Researcher: The target is a bacterial O-methyltransferase, or one domain of it: MDQTQISLLQELEKFGKENDSQATRQDERMLNITADTGAFLALLIKATQAQKVLEIGTSNGYSTIWLADAVHPTGGHVTTIEMNERKAIRARENFRLANVEQSITLIVDQADEYLPSCNPHSFDFIFLDSERSHYTEWWPLVNTILKPGGLIAVDNAVSHQAELVAFTELVQQTPGMDTVLVPIGKGELLIWKQR

The starting design is an 81-residue minibinder: SVGEEFIDVVKEAMRFARKDDGANAKGFKKLLKFLRKHFEKYVEEGEIDEESAERIEKLLDNLEEYIEERYALYMLRKRRQ

Predicted starting complex, target first:
């Protein structure tokens, strides 16, 4: 990661904190992951040599830049889904400023409308960072599009653990799934699919 | 190279483990097992050269030892209560 990308990520961290402390509506908040979470996602992508990455929940693109930088050395690609058009516009500008836009496809859509169009076994790595109340409903689709041997990271697994109980139980009851909770950032639930 | 990237992966995992006081040793042990599984796969596939593989094995062993030492210290503190 070069100095331009580091500086931009630091600016986005500062903006996100200032914006979210002043915003009164949830849809005005950026809700960025922490820098520790970004570094951990990069670790997971490098450890697995992931090349096809899906993110659900782009916001202003902070986490997406971490993911895109992590896949760049291997020529990998990030697909990211954001339903809020204003956030998507901001994310595209940030991708351009970070010089990672060629590694990213931003989908402006609702996740439940887009996911059915994805081919089975098309992603090595999936990052869930969206409305947690939908994850149980999305699980059959997410499972189908994840490659055998693929990995999912679920953000907020400590900070919002109560909202993830039903989803975690459903995943743990799914044959061929291993899970672990890692206490990095706001907590990352890792799910990996048996080959 | 895959070997150089994996060296960095293990060093970063150690950085995260150093922030924990041992309470989360189970989570870090599972992360270590995950890393060893992928490392071993890459060695078997010939994607990591011998010198890098020796370096990574030492780093993984150090990480394991550190996690276990932090857990032992954590458990000693709990027994004193």
């Amino acid at each position: 990661m070069d100095q331009t990308q580091i500086s931009l990520l630091q600016e986005l961290e500062k903006f996100g904190k200032e914006n979210d402390s002043q915003a009164t509506r949830q849809d005005e908040r950026m809700l960025n992951i922490t820098a520790d979470t970004g570094a951990f996602l990069a670790l997971l992508i490098k450890a697995t040599q992931a090349q096809k990455v899906l993110e659900i929940g782009t916001s202003n693109g902070y986490s997406t830049i971490w993911l895109a930088d992590a896949v760049h050395p291997t020529g990998g690609h990030v697909t990211t889904i954001e339903m809020n058009e204003r956030k998507a516009i901001r994310a595209r500008e940030n991708f351009r400023l970070a010089n990672v836009e060629q590694s990213i496809t931003l989908i402006v859509d609702q996740a439940d409308e887009y996911l059915p169009s994805c081919n089975p076994h098309s992603f090595d790595f999936i990052f869930l960072d969206s409305e947690r109340s939908h994850y149980t409903e999305w699980w059959p689709l997410v499972n189908t599009i994840l490659k055998p041997g693929g990995l999912i990271a679920v953000d907020n697994a400590v900070s919002h653990q109560a909202e993830l109980v039903a989803f975690t139980e459903l995943v743990q009851q799914t044959p061929g799934m291993d899970t672990v909770l890692v206490p990095i950032g706001k907590g990352e639930l890792l799910i990996w699919k048996q080959r | 190279s895959v070997g150089e990237e994996f060296i960095d992966v293990v060093k970063e995992a150690m950085r995260f483990a150093r922030k924990d006081d041992g309470a989360n040793a189970k989570g870090f042990k599972k992360l270590l097992k995950f890393l060893r599984k992928h490392f071993e796969k890459y060695v078997e596939e010939g994607e990591i050269d011998e010198e890098s593989a020796e370096r990574i094995e030492k780093l993984l062993d150090n990480l394991e030892e550190y996690i276990e030492e932090r857990y032992a210290l954590y458990m000693l503190r709990k027994r004193r209560q």

Where do they meet?

Modeller: Binder helix 1 lies along the target helix bearing D36, F40, L43 and A47. Binder helix 2 reaches target T48 and the strand residues L151, V180 and W192. All structures and binding effects here are predictions, not measurements.

Researcher: With that design as the baseline, is the binder mutant R15H/L31I going to bind worse?

Modeller: Yes, it is predicted to be far worse. H15 loses arginine's salt bridge to target D36, and binder V2 leaves target Q49. I31 keeps leucine's contact with target F40 and adds V182. The lost bridge may matter, as may a β-branched residue in helix 2.

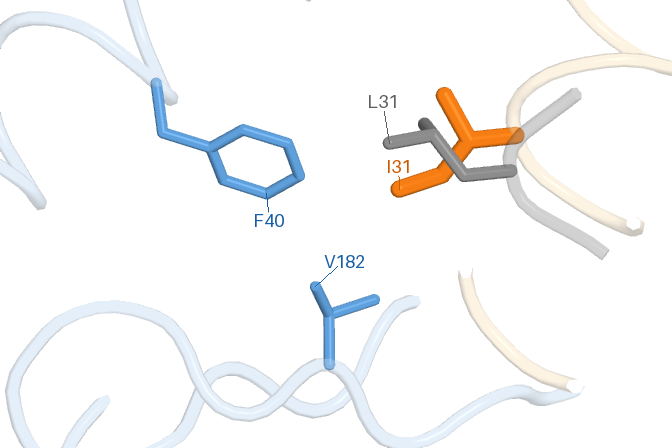
L31I beside target F40 and V182, with the old side chain gray, the new one orange and target residues blue. Each close-up shows one of several predicted models, with close polar atoms joined by dashes; the discussion ignores those that don't recur across predictions.

Researcher: Give a verdict on N24W/Y42M: tighter, looser or the same?

Modeller: Much looser, as modelled. In the baseline, loop residue N24 rests on target P183, while Y42 hydrogen-bonds to the target backbone at A47 and T48. Methionine lacks tyrosine's hydroxyl, but the mutant cannot be placed reliably, so that explanation is tentative.

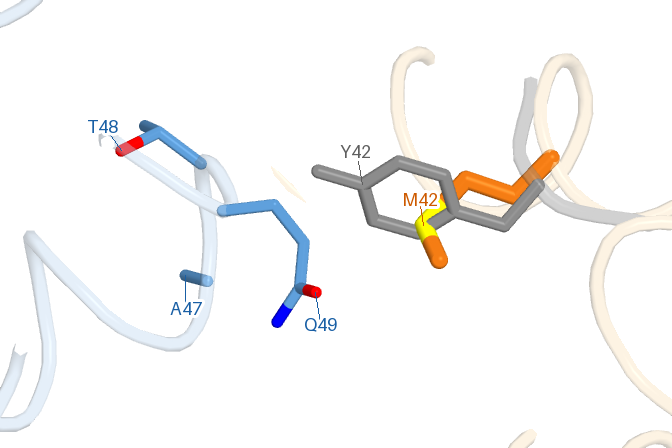
Y42M overlaid on the baseline pose, near target A47, T48 and Q49.

Researcher: Is K30M/F34V predicted to be the better binder?

Modeller: No, predicted far worse. M30 keeps target V180 and adds D178 and W192. However, F34 spans target T48, L151 and W192, whereas V34 reaches only W192, and binder L31 loses target F40. Valine may be too short for this largely hydrophobic patch.

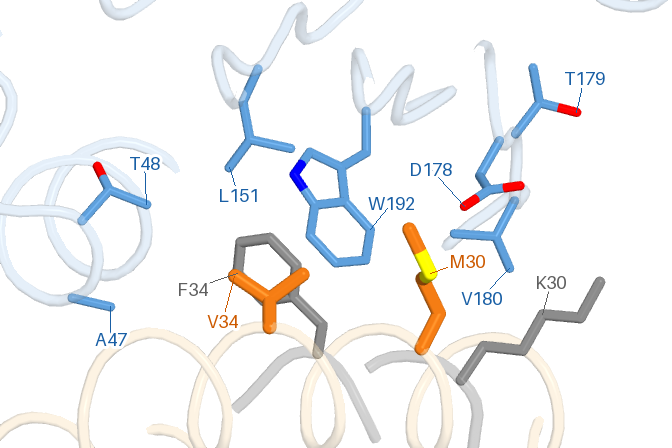
K30M/F34V with target T48, L151, D178, V180 and W192.

Researcher: Does V9S/L35P improve binding?

Modeller: No, computed binding falls sharply, and no trustworthy pose emerges. V9 sits against target L43, K46 and A47, while L35 only grazes the target. Serine probably weakens that packing, and proline could disrupt helix 2.

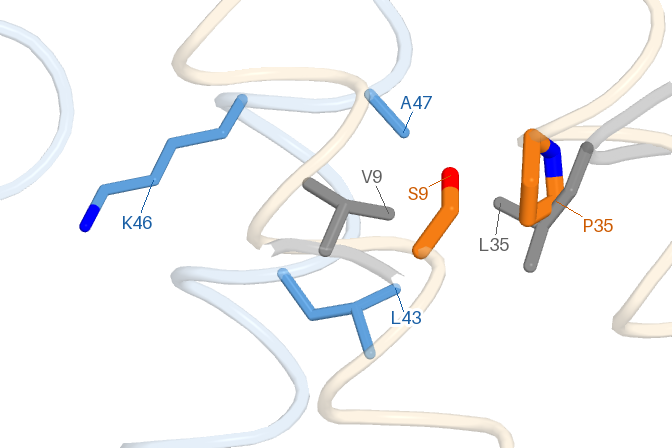
V9S/L35P overlaid on the baseline pose, beside target L43, K46 and A47.

Researcher: Is E5I/F34M an upgrade?

Modeller: Yes, a predicted upgrade, and the new baseline. Position 5 trades a hydrogen bond to target Q49 for packing against K46, whose long hydrocarbon stem may suit isoleucine. M34 retains target W192, with less contact elsewhere than phenylalanine. Neither mutation can be credited alone.

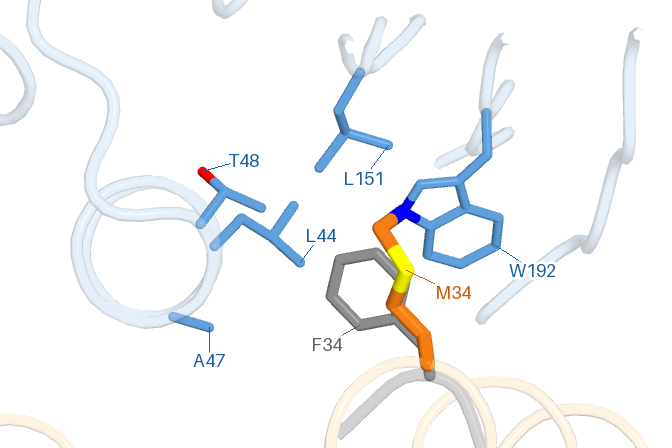
F34M among target T48, L151 and W192.

Researcher: Is V9A/N24H stronger than this baseline?

Modeller: No, it is expected to be weaker. H24 still meets target P183, but A9 keeps only target A47, losing L43 and K46. Either the reduced packing or the altered loop could be responsible.

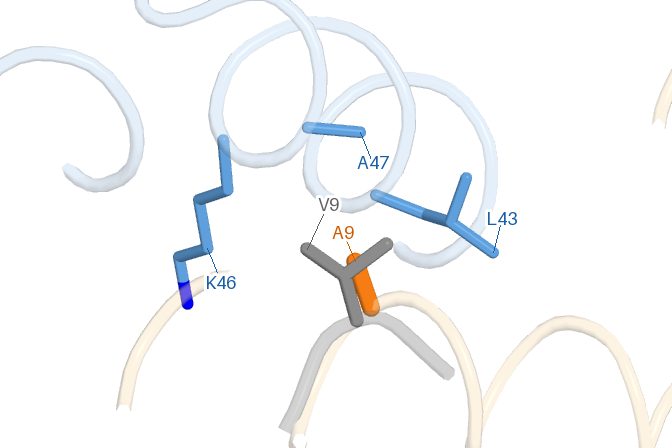
V9A facing target L43, K46 and A47.

Researcher: Is E12T/L31I going to bind worse?

Modeller: Yes, far worse in the prediction. T12 touches target L43 as glutamate does, and I31 again adds target V182 to F40, but the bridge from binder R15 to target D36 disappears. Both L31I mutants lose that bridge, though neither isolates the isoleucine.

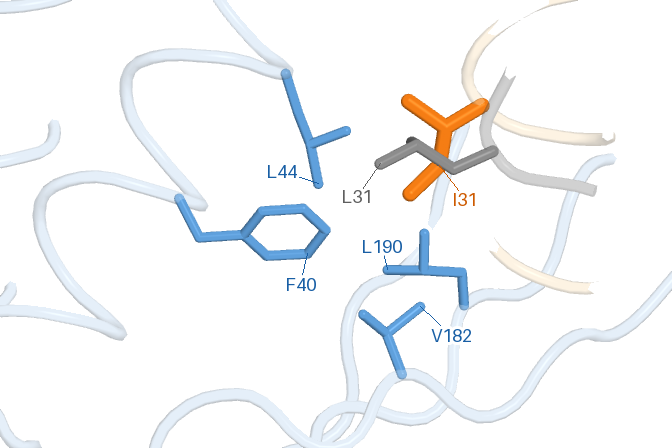
L31I with target F40, L44, V182 and L190.

Researcher: What is the verdict on F16Y/Y42H?

Modeller: Much looser, by prediction. F16 covers target D36, A39, F40, L43 and I184, while Y16 meets just V182 and I184, suggesting the hydroxyl fits poorly there. H42 keeps the hydrogen bond to target A47's backbone but loses T48. Binder E12 and R15 also lose their partners.

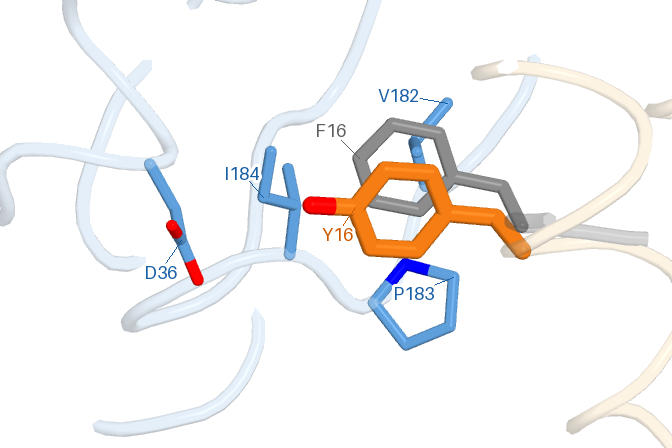
F16Y near target D36, V182 and I184, with the old binder overlaid on the new pose.

Researcher: Is I5E/F16L predicted to bind better?

Modeller: No, predicted worse. The restored E5 touches target P73 instead of K46. L16 holds target D36, F40 and I184 but loses A39 and L43. Leucine may cover this surface less well than a ring, despite new packing by binder K19 and F28, and the reversion may also cost something.

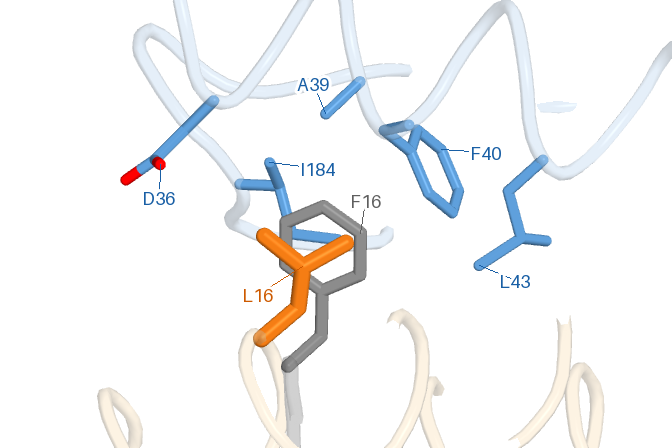
F16L against target D36, A39, F40, L43 and I184.

Researcher: Does V9A/H38M make it bind better?

Modeller: Yes, modelled binding goes up, and both mutations carry forward. H38 touches only target T48, whereas M38 spans A47, T48 and W192. A9 keeps target K46 and A47 but loses L43. Binder I5, M34 and K37 gain packing, although R15 loses its salt bridge. Since V9A also appears in a losing pair, the flexible, nonpolar M38 is the likelier contributor, but that is an inference.

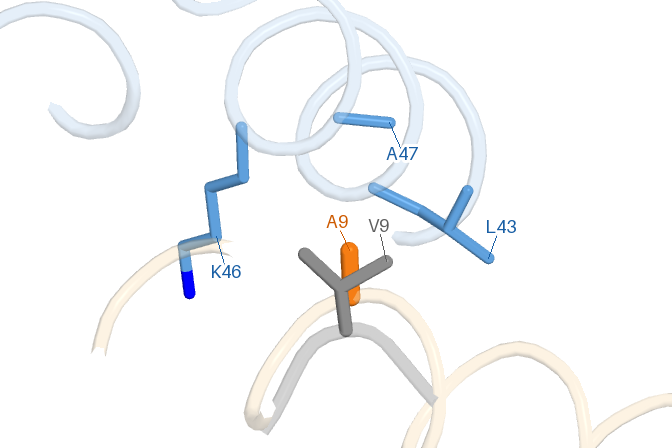
V9A alongside target L43, K46 and A47.

Researcher: Is V2L/E12R an upgrade over that?

Modeller: No, a large predicted downgrade. In the baseline, V2 contacts target Q49 and E12 lies against target L43. Added bulk or the charge reversal could disturb helix 1's fit, but without a dependable pose the cause is unclear.

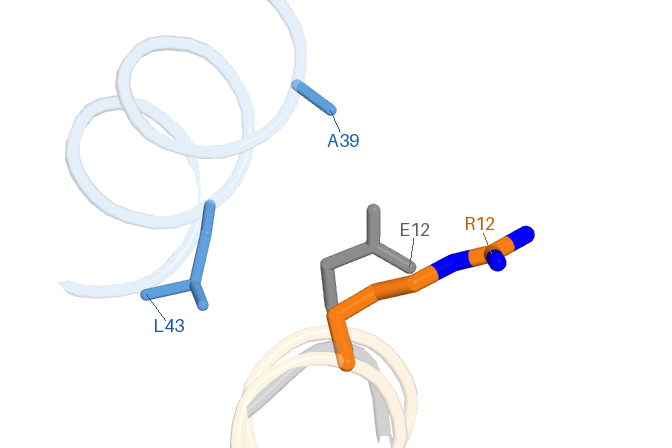
E12R overlaid on the baseline pose, near target A39 and L43.

Researcher: Is the double reversion M34F/M38H a stronger binder?

Modeller: No, computed to be weaker. F34 keeps target L151 and W192, exchanging L190 for L44 and T48. H38 retreats to target T48 alone, and binder I5 and A9 lose some packing. The paired methionines may adapt better around target W192 than rigid rings do.

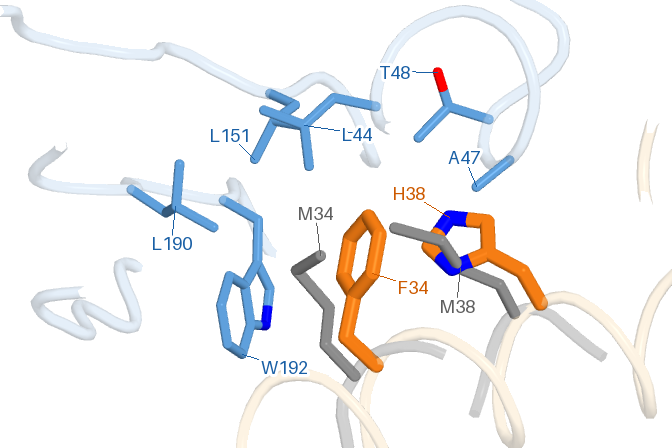
M34F/M38H among target L44, T48, L151, L190 and W192.

Researcher: Is G27S/E45D going to bind worse?

Modeller: No, it is predicted to bind better and becomes the baseline. G27 only brushes the target strand, while S27 hydrogen-bonds to the backbone of target L181. D45 gives up glutamate's faint contact with target R195, which binder K41 also leaves. The new bond plausibly helps, as might replacing a helical glycine, but E45D's share is unknown.

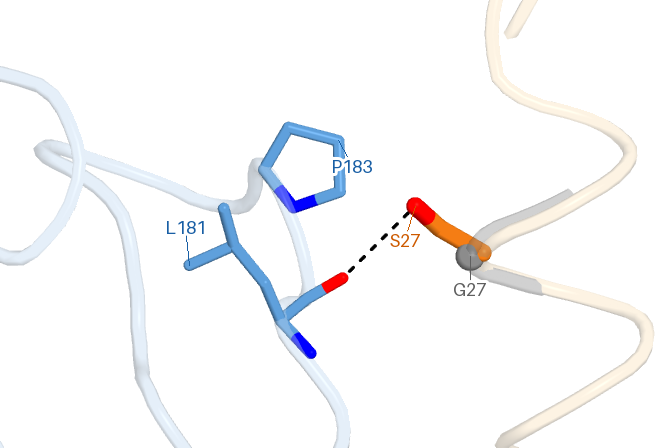
G27S beside target L181 and P183.

Researcher: Tighter, looser or the same for V2N/K19Y?

Modeller: Looser, as computed. N2 stays against target Q49 and adds a backbone hydrogen bond, but Y19 forfeits lysine's salt bridge to target D36. Binder Y42 also loses its bond to target T48. These losses seem to outweigh the gains, including a bridge from binder D45 to target R195.

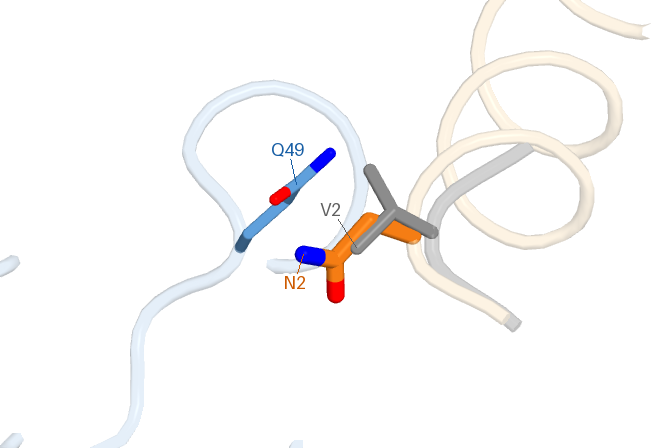
V2N next to target Q49.

Researcher: Is A13I/M34L predicted to be the better binder?

Modeller: No, predicted far worse. I13, like alanine, merely skims target L43. L34 keeps target W192 but loses L151 and L190, and binder I5, F6 and A9 all shed contacts. Branched leucine may lack methionine's reach, or the bulkier I13 may shift the helices.

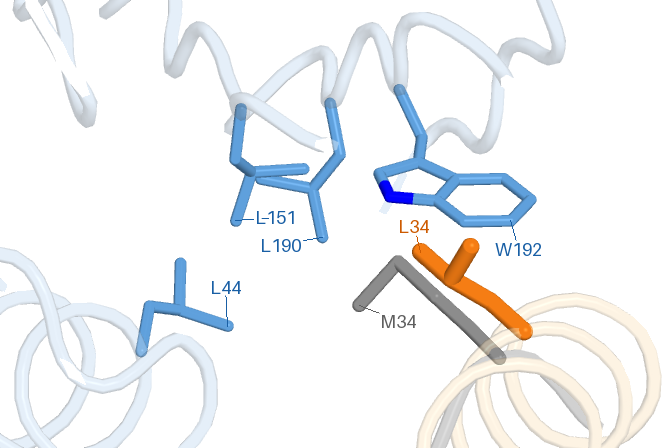
M34L with target L44, L151, L190 and W192.

Researcher: Which design is best overall?

Modeller: The one carrying E5I/V9A/G27S/F34M/H38M/E45D, predicted to bind far better than the start: SVGEIFIDAVKEAMRFARKDDGANAKSFKKLLKMLRKMFEKYVEDGEIDEESAERIEKLLDNLEEYIEERYALYMLRKRRQ

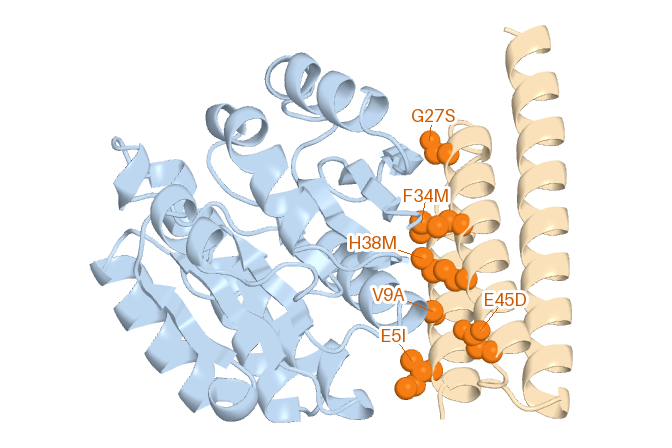
The final complex, with the target pale blue, the binder pale orange and side chains that differ from the start as orange spheres.

Researcher: What does this target want from a binder?

Modeller: The mutations come in pairs, so single-position preferences are inferred. On binder helix 1, the predictions favor nonpolar I5 against target K46, a small nonpolar residue at 9, F16 across the patch around target F40, and positive K19 opposite target D36. On helix 2, they favor flexible methionines at 34 and 38 around target W192 and leucine at 31 against target F40, flanked by S27 and Y42, whose hydroxyls can bond to the target backbone.

They disfavor mutants with valine or leucine at 34, isoleucine at 31, proline within helix 2, or replacements for E12, F16 or Y42.